# A nanobody against the strands of a Streptomyces DUF4982 protein

A surface built from β-strands poses a mixed chemical problem. Greasy side chains are best covered, yet the charged groups and backbone atoms among them need polar partners once water is displaced. The target here, a DUF4982 domain-containing protein from Streptomyces (possibly one domain of it), sets leucines and valines beside aspartates and arginines. The binder is a nanobody of 117 residues.

Target sequence: MGPRHHFHLDARGHSVTVNVEGRRRGAVELLIDGKETGRADLRGRRPLLLCGELPTDPPVTVTVDVTLEPGAPRCVAVIDGAATPMPARPF

Starting nanobody: QVQLQESGGGLVQPGGSLRLSCAASGSSISNIIGGWYRQAPGKQRELVAAINVYDSTVYADSVKGRFTISRDNAKNTVYLQMNSLKPEDTAVYYCTAYDHTTGKYYWGQGTQVTVSS

Backbone model:
């Protein structure tokens, strides 16, 4: 089991979670309200975009940009044209 | 300051194609995430596509397989190629950019796309 990182914020009354599992061959998962809505395999250490939907009325897209290097992974959420760094959280 | 200028909108028949351009000034797009949003009359603004500095892309489900976002760093421009257009794609399309180095987010003025018989 490789390194794991967990990022979280609340937006528009919903939880947004990004899990980074493993290193070069692991995965990044996007969860909305605890349900996986996006997943990408890690390919090297390149930054990744994922998107999901906040179940608001009407629904709003969340885009996350996951930067893996240098250092520990970092994550920025973009919701309706506003960008917010996502804090790292303990598991 | 980053300024974004969209172009390439217009009237097109269903099934047609358009290519939108978003020219950036005031900063190199090699440092920014580019994106496109759209807003139809009476509807909430929605994400269409985004691209990061390493060419990772995301698309709204409604446009996957029909639209392609890309960028050209030499021209400091982000593009949206729109194929197989439908009347439901009628909207004002806005270019956006997020600059990772400053943390600032920018919007263009918008370009109208109308898909009609």

All structures and binding outcomes here are computed, not measured. Numbering runs sequentially along each chain, without an antibody numbering scheme.

In the starting model, the binder's CDR2 loop lies along target P47 to C51, while its I33 and N52 meet target D65. In CDR3, Y98 and Y105 rest on target V76, V78, G81 and A83. The framework joins in too: binder R45 forms a salt bridge with target D80, and binder Y37, Q44, L47 and W107 touch the target. Each variant is made from the running best, initially this design, and compared with it.

## The target strands bearing L49 and D65

S56E against the running best: the predicted advantage goes to the running best. In CDR2, S56 lies against target L49 and hydrogen-bonds to its backbone. Glutamate is longer and charged, but the variant has no reliable pose to show where it goes. The starting design stays.

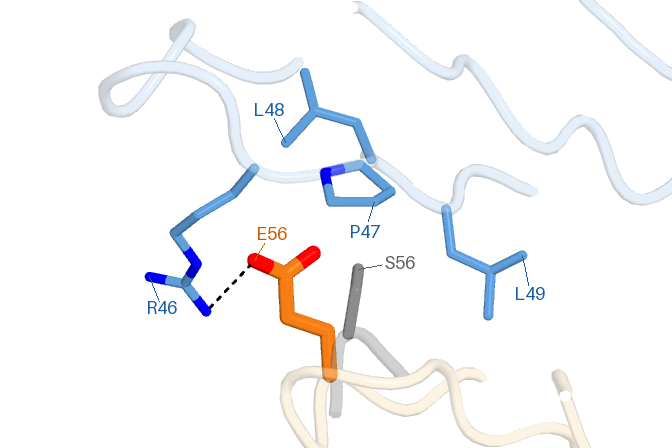
The S56E replacement near target R46, P47, L48 and L49, with the old side chain gray, the new one orange and the target's residues blue. Only one of the repeated predictions is pictured each time, with dashes for its possible hydrogen bonds; the text counts only contacts that most of the models share.

With I33L, the binder is predicted to grip the target better. In CDR1, I33 rests on target D65, and leucine keeps that contact while adding target L49. Elsewhere, binder Y105 reaches target A83 and W107 hydrogen-bonds to the backbone of target G81. Leucine branches farther from the backbone than isoleucine, which may suit this space. I33L is carried forward.

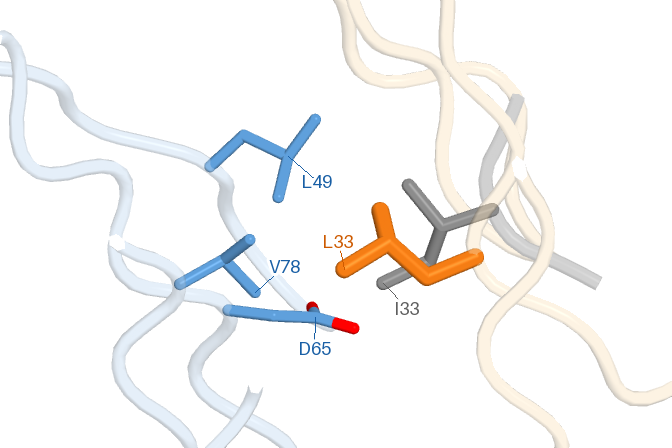
I33L with target L49, D65 and V78.

For the V58T+Y98V variant, predicted affinity falls sharply. Binder V58 covers target L49, L50 and C51, and Y98 covers target V76 and A83. Threonine brings a hydroxyl to the first patch, and valine offers much less surface to the second. Either could be costly, but no dependable pose emerges to tell them apart, and both are dropped.

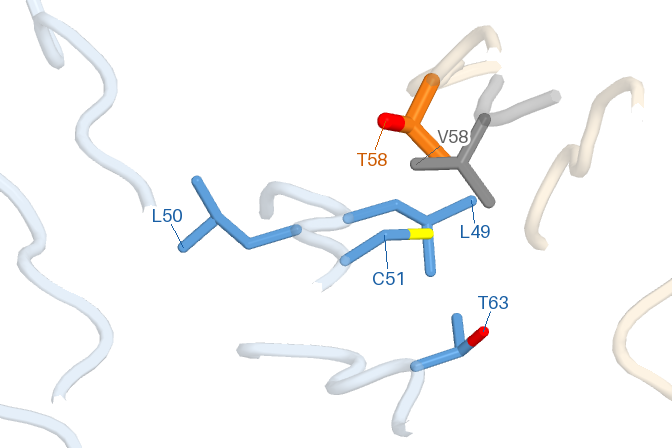
V58T with target L49, L50, C51 and T63.

S56E+Y105T is expected to make the binder more potent at binding the target. E56 keeps serine's hydrogen bond to the backbone of target L49, adds one to the backbone of target L48 and leans on that residue. T105 only grazes target G81 and A83, giving up tyrosine's packing there and on V78, and the binder's W107 hydrogen bond disappears. Since S56E alone fared worse earlier, its value may depend on L33 or T105, or the gain may come from T105 itself. Both replacements are kept.

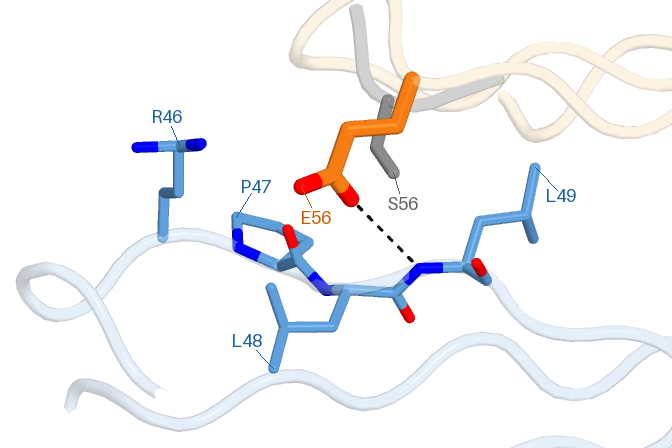
S56E with target R46, P47, L48 and L49.

L33I+V58A against the running best: prediction strongly favors the running best. The first replacement undoes the helpful leucine beside target D65, and the second leaves only a methyl group to cover target L49, L50 and C51. Thinner packing is a plausible cause, though the variant cannot be placed with confidence. It is set aside.

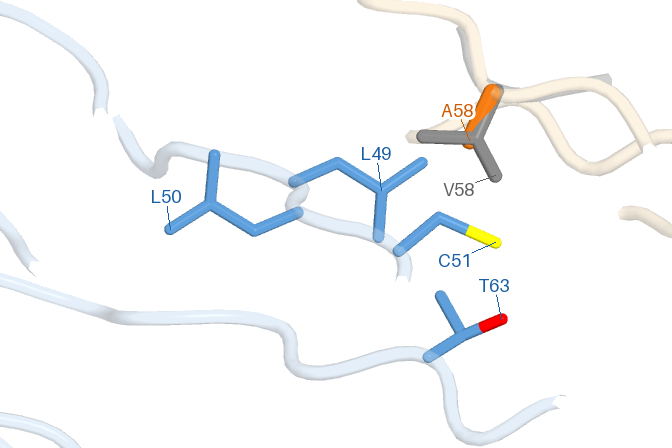
V58A with target L49, L50, C51 and T63.

With N52R, the modelled grip is much worse. Binder N52 sits against target L49 and hydrogen-bonds to target D65. Arginine might seem a natural partner for an aspartate, yet no trustworthy pose results. Its long side chain probably does not fit where a short amide does, so N52 stays.

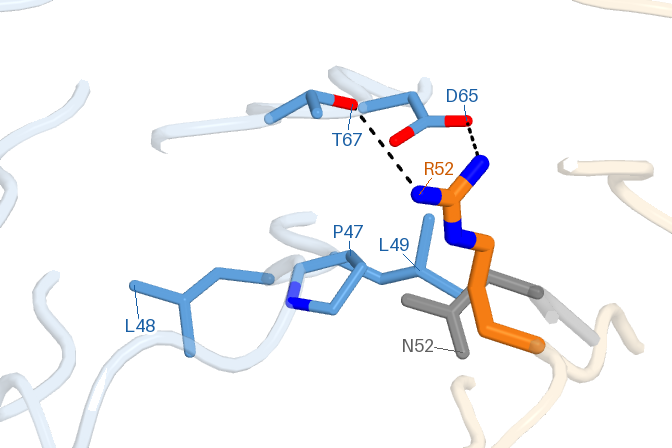
N52R with target P47, L48, L49, D65 and T67.

For L33Q+Y54F, computed affinity drops steeply. Leucine's packing on target D65 gives way to a glutamine that merely brushes target L49, T63, D65 and V78. In CDR2, F54 lies on target R46 and P47 just as tyrosine does. The visible loss is at position 33, making it the likelier cause, although the missing tyrosine hydroxyl is not tested separately. Neither is kept.

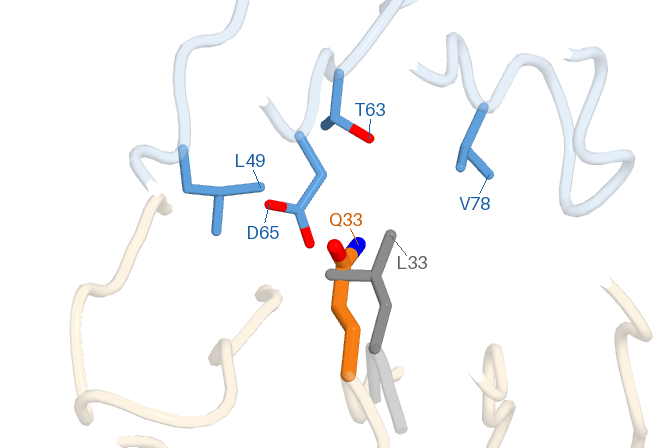
L33Q with target L49, T63, D65 and V78.

## CDR2 and its neighbors along target P47 to C51

I51P+V58I is predicted to leave the binder far less potent. Binder I51 has only glancing contact with target L49, but proline removes a backbone NH and could distort the start of CDR2. Isoleucine adds bulk where V58 meets target L49, L50 and C51. With no reliable pose, the blame cannot be divided, and the running best stands.

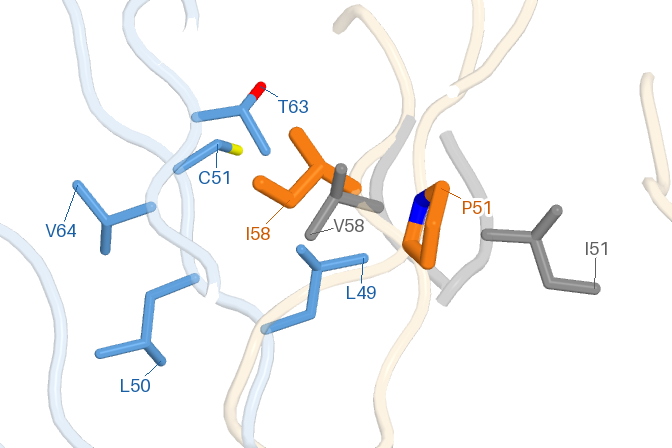
V58I and I51P, with the variant laid onto the earlier design's pose, near target L49, L50, C51, T63 and V64.

N52E+T57R against the running best: a large predicted advantage to the running best. E52 still rests on target L49 but loses the hydrogen bond to target D65, plausibly because two carboxylates repel. R57, like the threonine before it, hardly reaches target L49. A new hydrogen bond from binder R45 to the backbone of target D80 does not compensate, and the pair is dropped.

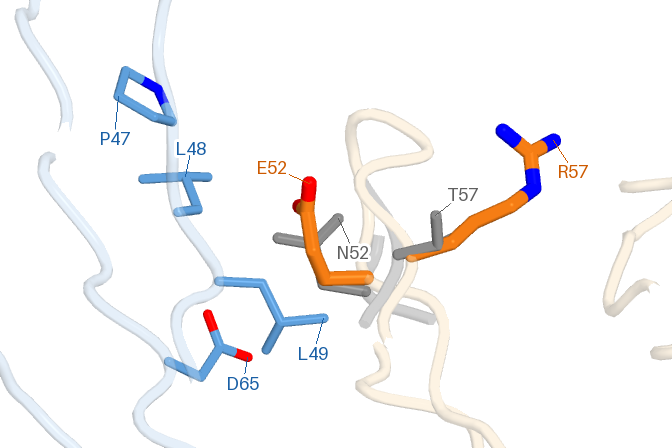
N52E and T57R with target P47, L48, L49 and D65.

With L33W+A50Y, the binder is expected to hold the target far more weakly. Binder A50 only skims target L49 and T63, whereas tyrosine packs against both, reaches target V78 and hydrogen-bonds to target D65. Binder E56 and W107 also gain contacts. However, W33 has no lasting contact, binder V58 leaves target L50, and binder H100 loses its hydrogen bond to target D65. Two large rings may crowd out existing interactions. Neither is retained.

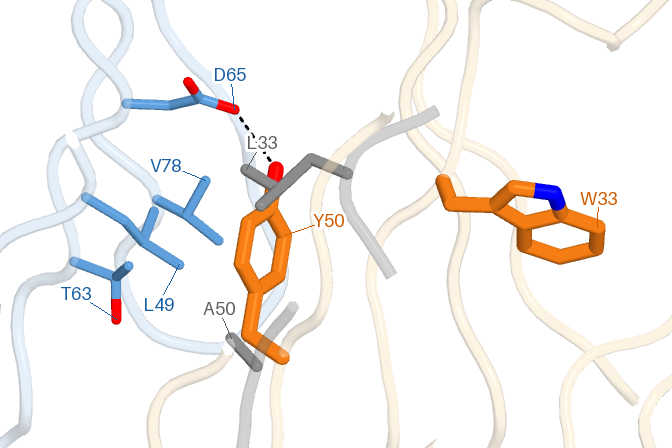
A50Y and L33W with target L49, T63, D65 and V78.

For E56L+H100L, predicted affinity falls. L56 still lies on target L48, but glutamate's hydrogen bonds to the backbone of target L48 and L49 are gone. In CDR3, L100 trades histidine's hydrogen bond to target D65 for a faint touch on target V76. Binder L33 gains target V76 while V58 loses target L50. Greasy side chains seem poor substitutes for these polar links, and the running best is unchanged.

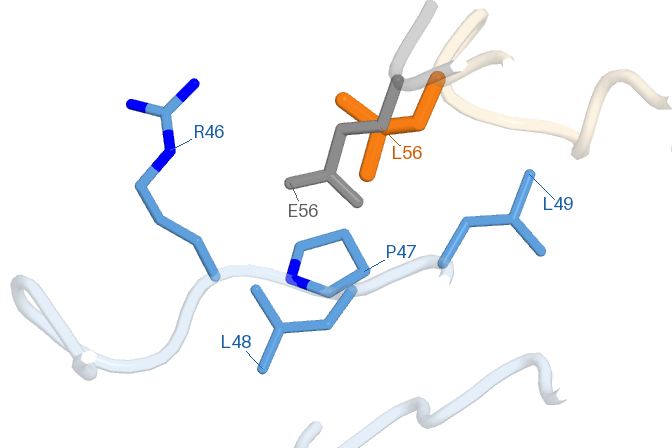
E56L with target R46, P47, L48 and L49.

I51W+V58F is computed to make the binder much less potent. Both replacements install large rings, one at a position that scarcely meets target L49 and one over target L49, L50 and C51. They may overfill the interface or disturb CDR2, but the pose is too uncertain to say. Both are discarded.

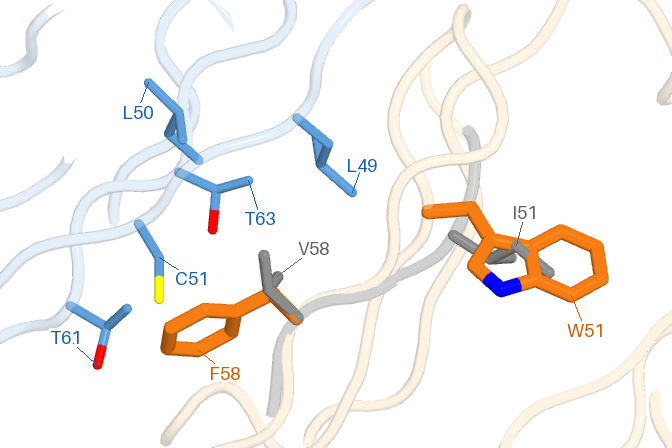
V58F and I51W, with the variant laid onto the earlier design's pose, near target L49, L50, C51, T61 and T63.

## The rim near target P47 and the patch around V78

S28D+V53S against the running best: the predicted advantage goes to the variant. Position 28 in CDR1 makes no sustained target contact with either side chain. In CDR2, serine gives up valine's slight touch on target P47, and binder N52 stops packing on target L49. The contacts do not explain the gain. Both replacements are carried forward.

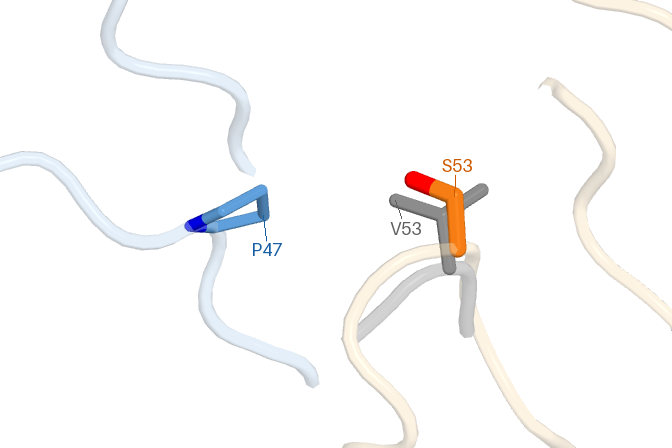
V53S with target P47.

With E56D+Y98I, the predicted grip is about the same. In the current model, E56 forms salt bridges with target R43 and R46, while the shorter aspartate instead hydrogen-bonds to the backbone of target L49. I98 keeps target A83 and swaps V76 for V78. Binder N52 loses its hydrogen bond to target D65 but regains L49, H100 packs on target D65, and T105 bonds to the backbone of target G81. Gains and losses apparently balance, and the running best stays.

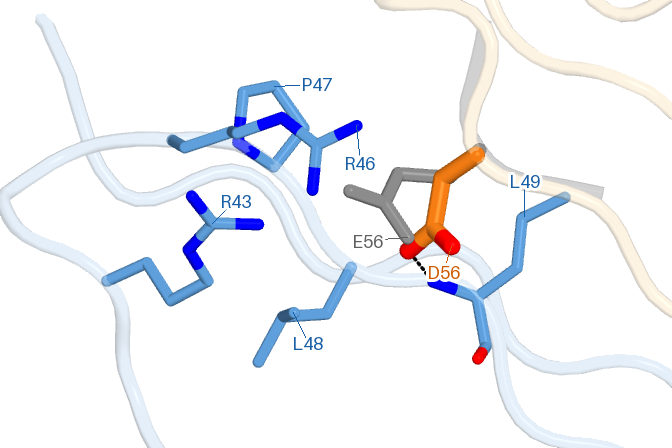
E56D with target R43, R46, P47, L48 and L49.

For A50R+Y98F, computed affinity falls a long way. F98 preserves tyrosine's contacts with target V76 and A83. R50 goes well beyond alanine's light touch, hydrogen-bonding to target T63 and packing on T63 and V78, and binder R45 and E56 gain contacts too. These additions do not account for the decline, though burying a bulky charge at position 50 might. The pair is not kept.

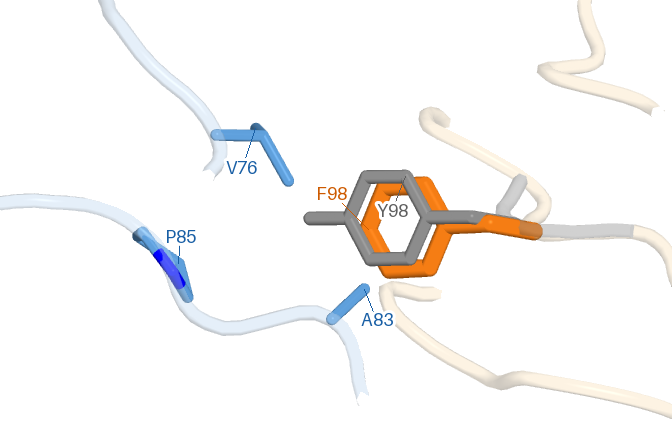
Y98F with target V76, A83 and P85.

## The surface from target P47 to D65

Y54G+V58K is predicted to make the binder more potent. Glycine gives up tyrosine's packing on target R46 and P47, retaining only a slight touch on P47. K58 covers target L49, L50 and C51 as valine does, presumably with its hydrocarbon stem. Binder N52 now packs on target P47 and L49, and E56 on target L48, although L33 loses target L49. A more flexible CDR2 may settle closer, but neither replacement can be credited alone. Both are kept.

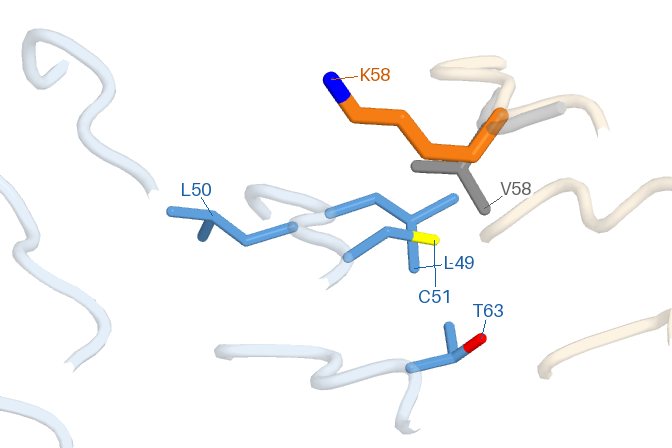
V58K with target L49, L50, C51 and T63.

L33N+A50S against the running best: the running best is predicted to win by a wide margin. Asparagine replaces the leucine resting on target D65, and serine adds a hydroxyl near target L49 and T63. This region may prefer nonpolar side chains, although no reliable pose confirms it. Both are dropped.

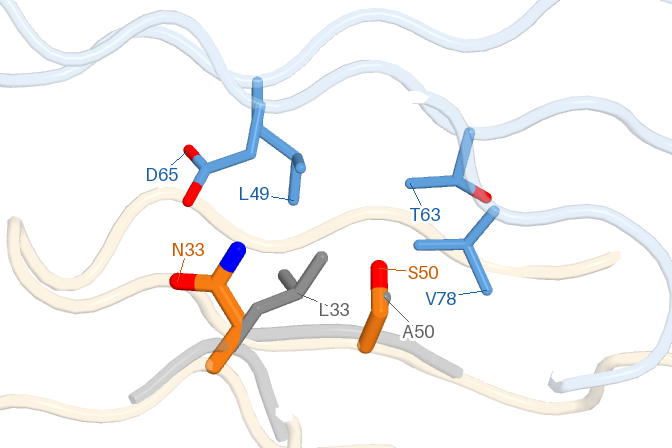
L33N and A50S, with the variant laid onto the earlier design's pose, near target L49, T63, D65 and V78.

With N52Q, the modelled grip is far weaker. Binder N52 fits against target P47 and L49 while hydrogen-bonding to target D65. Glutamine carries the same amide one carbon farther out, yet gives no dependable pose. This suggests that length matters here as well as chemistry, and N52 stays.

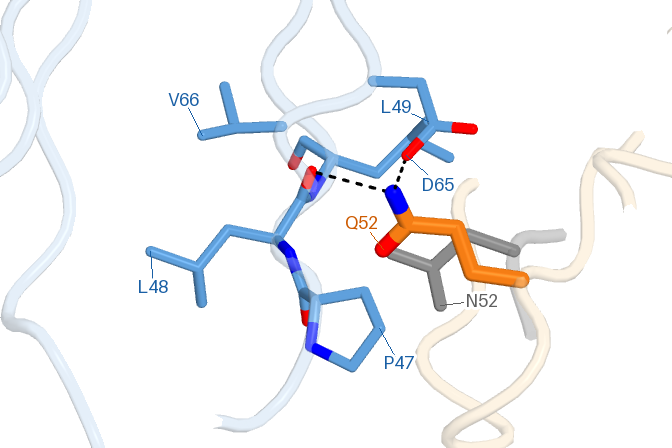
N52Q with target P47, L48, L49, D65 and V66.

## What this target asks of a binder

The best design overall carries S28D+I33L+V53S+Y54G+S56E+V58K+Y105T. It is predicted to bind far better than the start, with a confidently modelled interface.

Final nanobody: QVQLQESGGGLVQPGGSLRLSCAASGSDISNILGGWYRQAPGKQRELVAAINSGDETKYADSVKGRFTISRDNAKNTVYLQMNSLKPEDTAVYYCTAYDHTTGKTYWGQGTQVTVSS

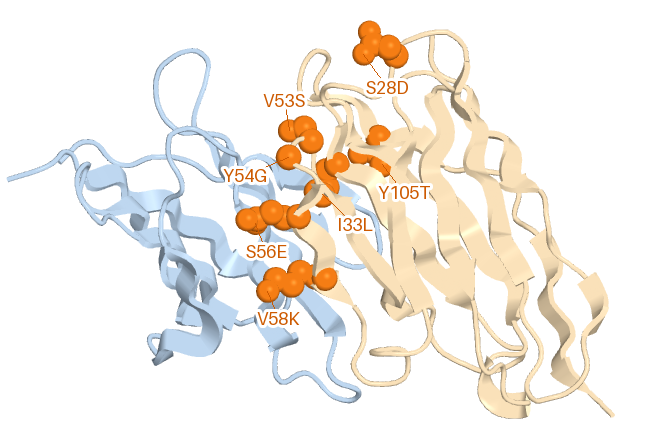
The whole final complex, with the target pale blue, the binder pale orange and the side chains that differ from the start as orange spheres.

The predictions favor well-fitted partners around target D65: leucine at binder position 33, asparagine at 52 and a hydrogen-bonding histidine at 100. Along the neighboring target strand, they favor an acidic residue at binder position 56, where the final glutamate reaches target R43, L48 and the L49 backbone, although it does not help in the starting design. Position 58 covers target L49, L50 and C51 with valine or lysine. Binder Y98 covers target V76 and A83, with isoleucine tolerated in one pairing. The unchanged framework holds the rest, notably through R45 at target D80 and Y37 and W107 at target G81.

The predictions disfavor longer side chains at binder position 52, polar or very large ones at 33, and anything tried in place of A50 or I51. Variants with threonine, alanine, isoleucine or phenylalanine at 58 also fare poorly. Apart from position 52, these warnings rest on paired replacements and are less certain. Extra contact is not enough by itself: the favored design sheds tyrosines at 54 and 105, while variants that add contact through a bulky residue at 50 are predicted to bind much worse.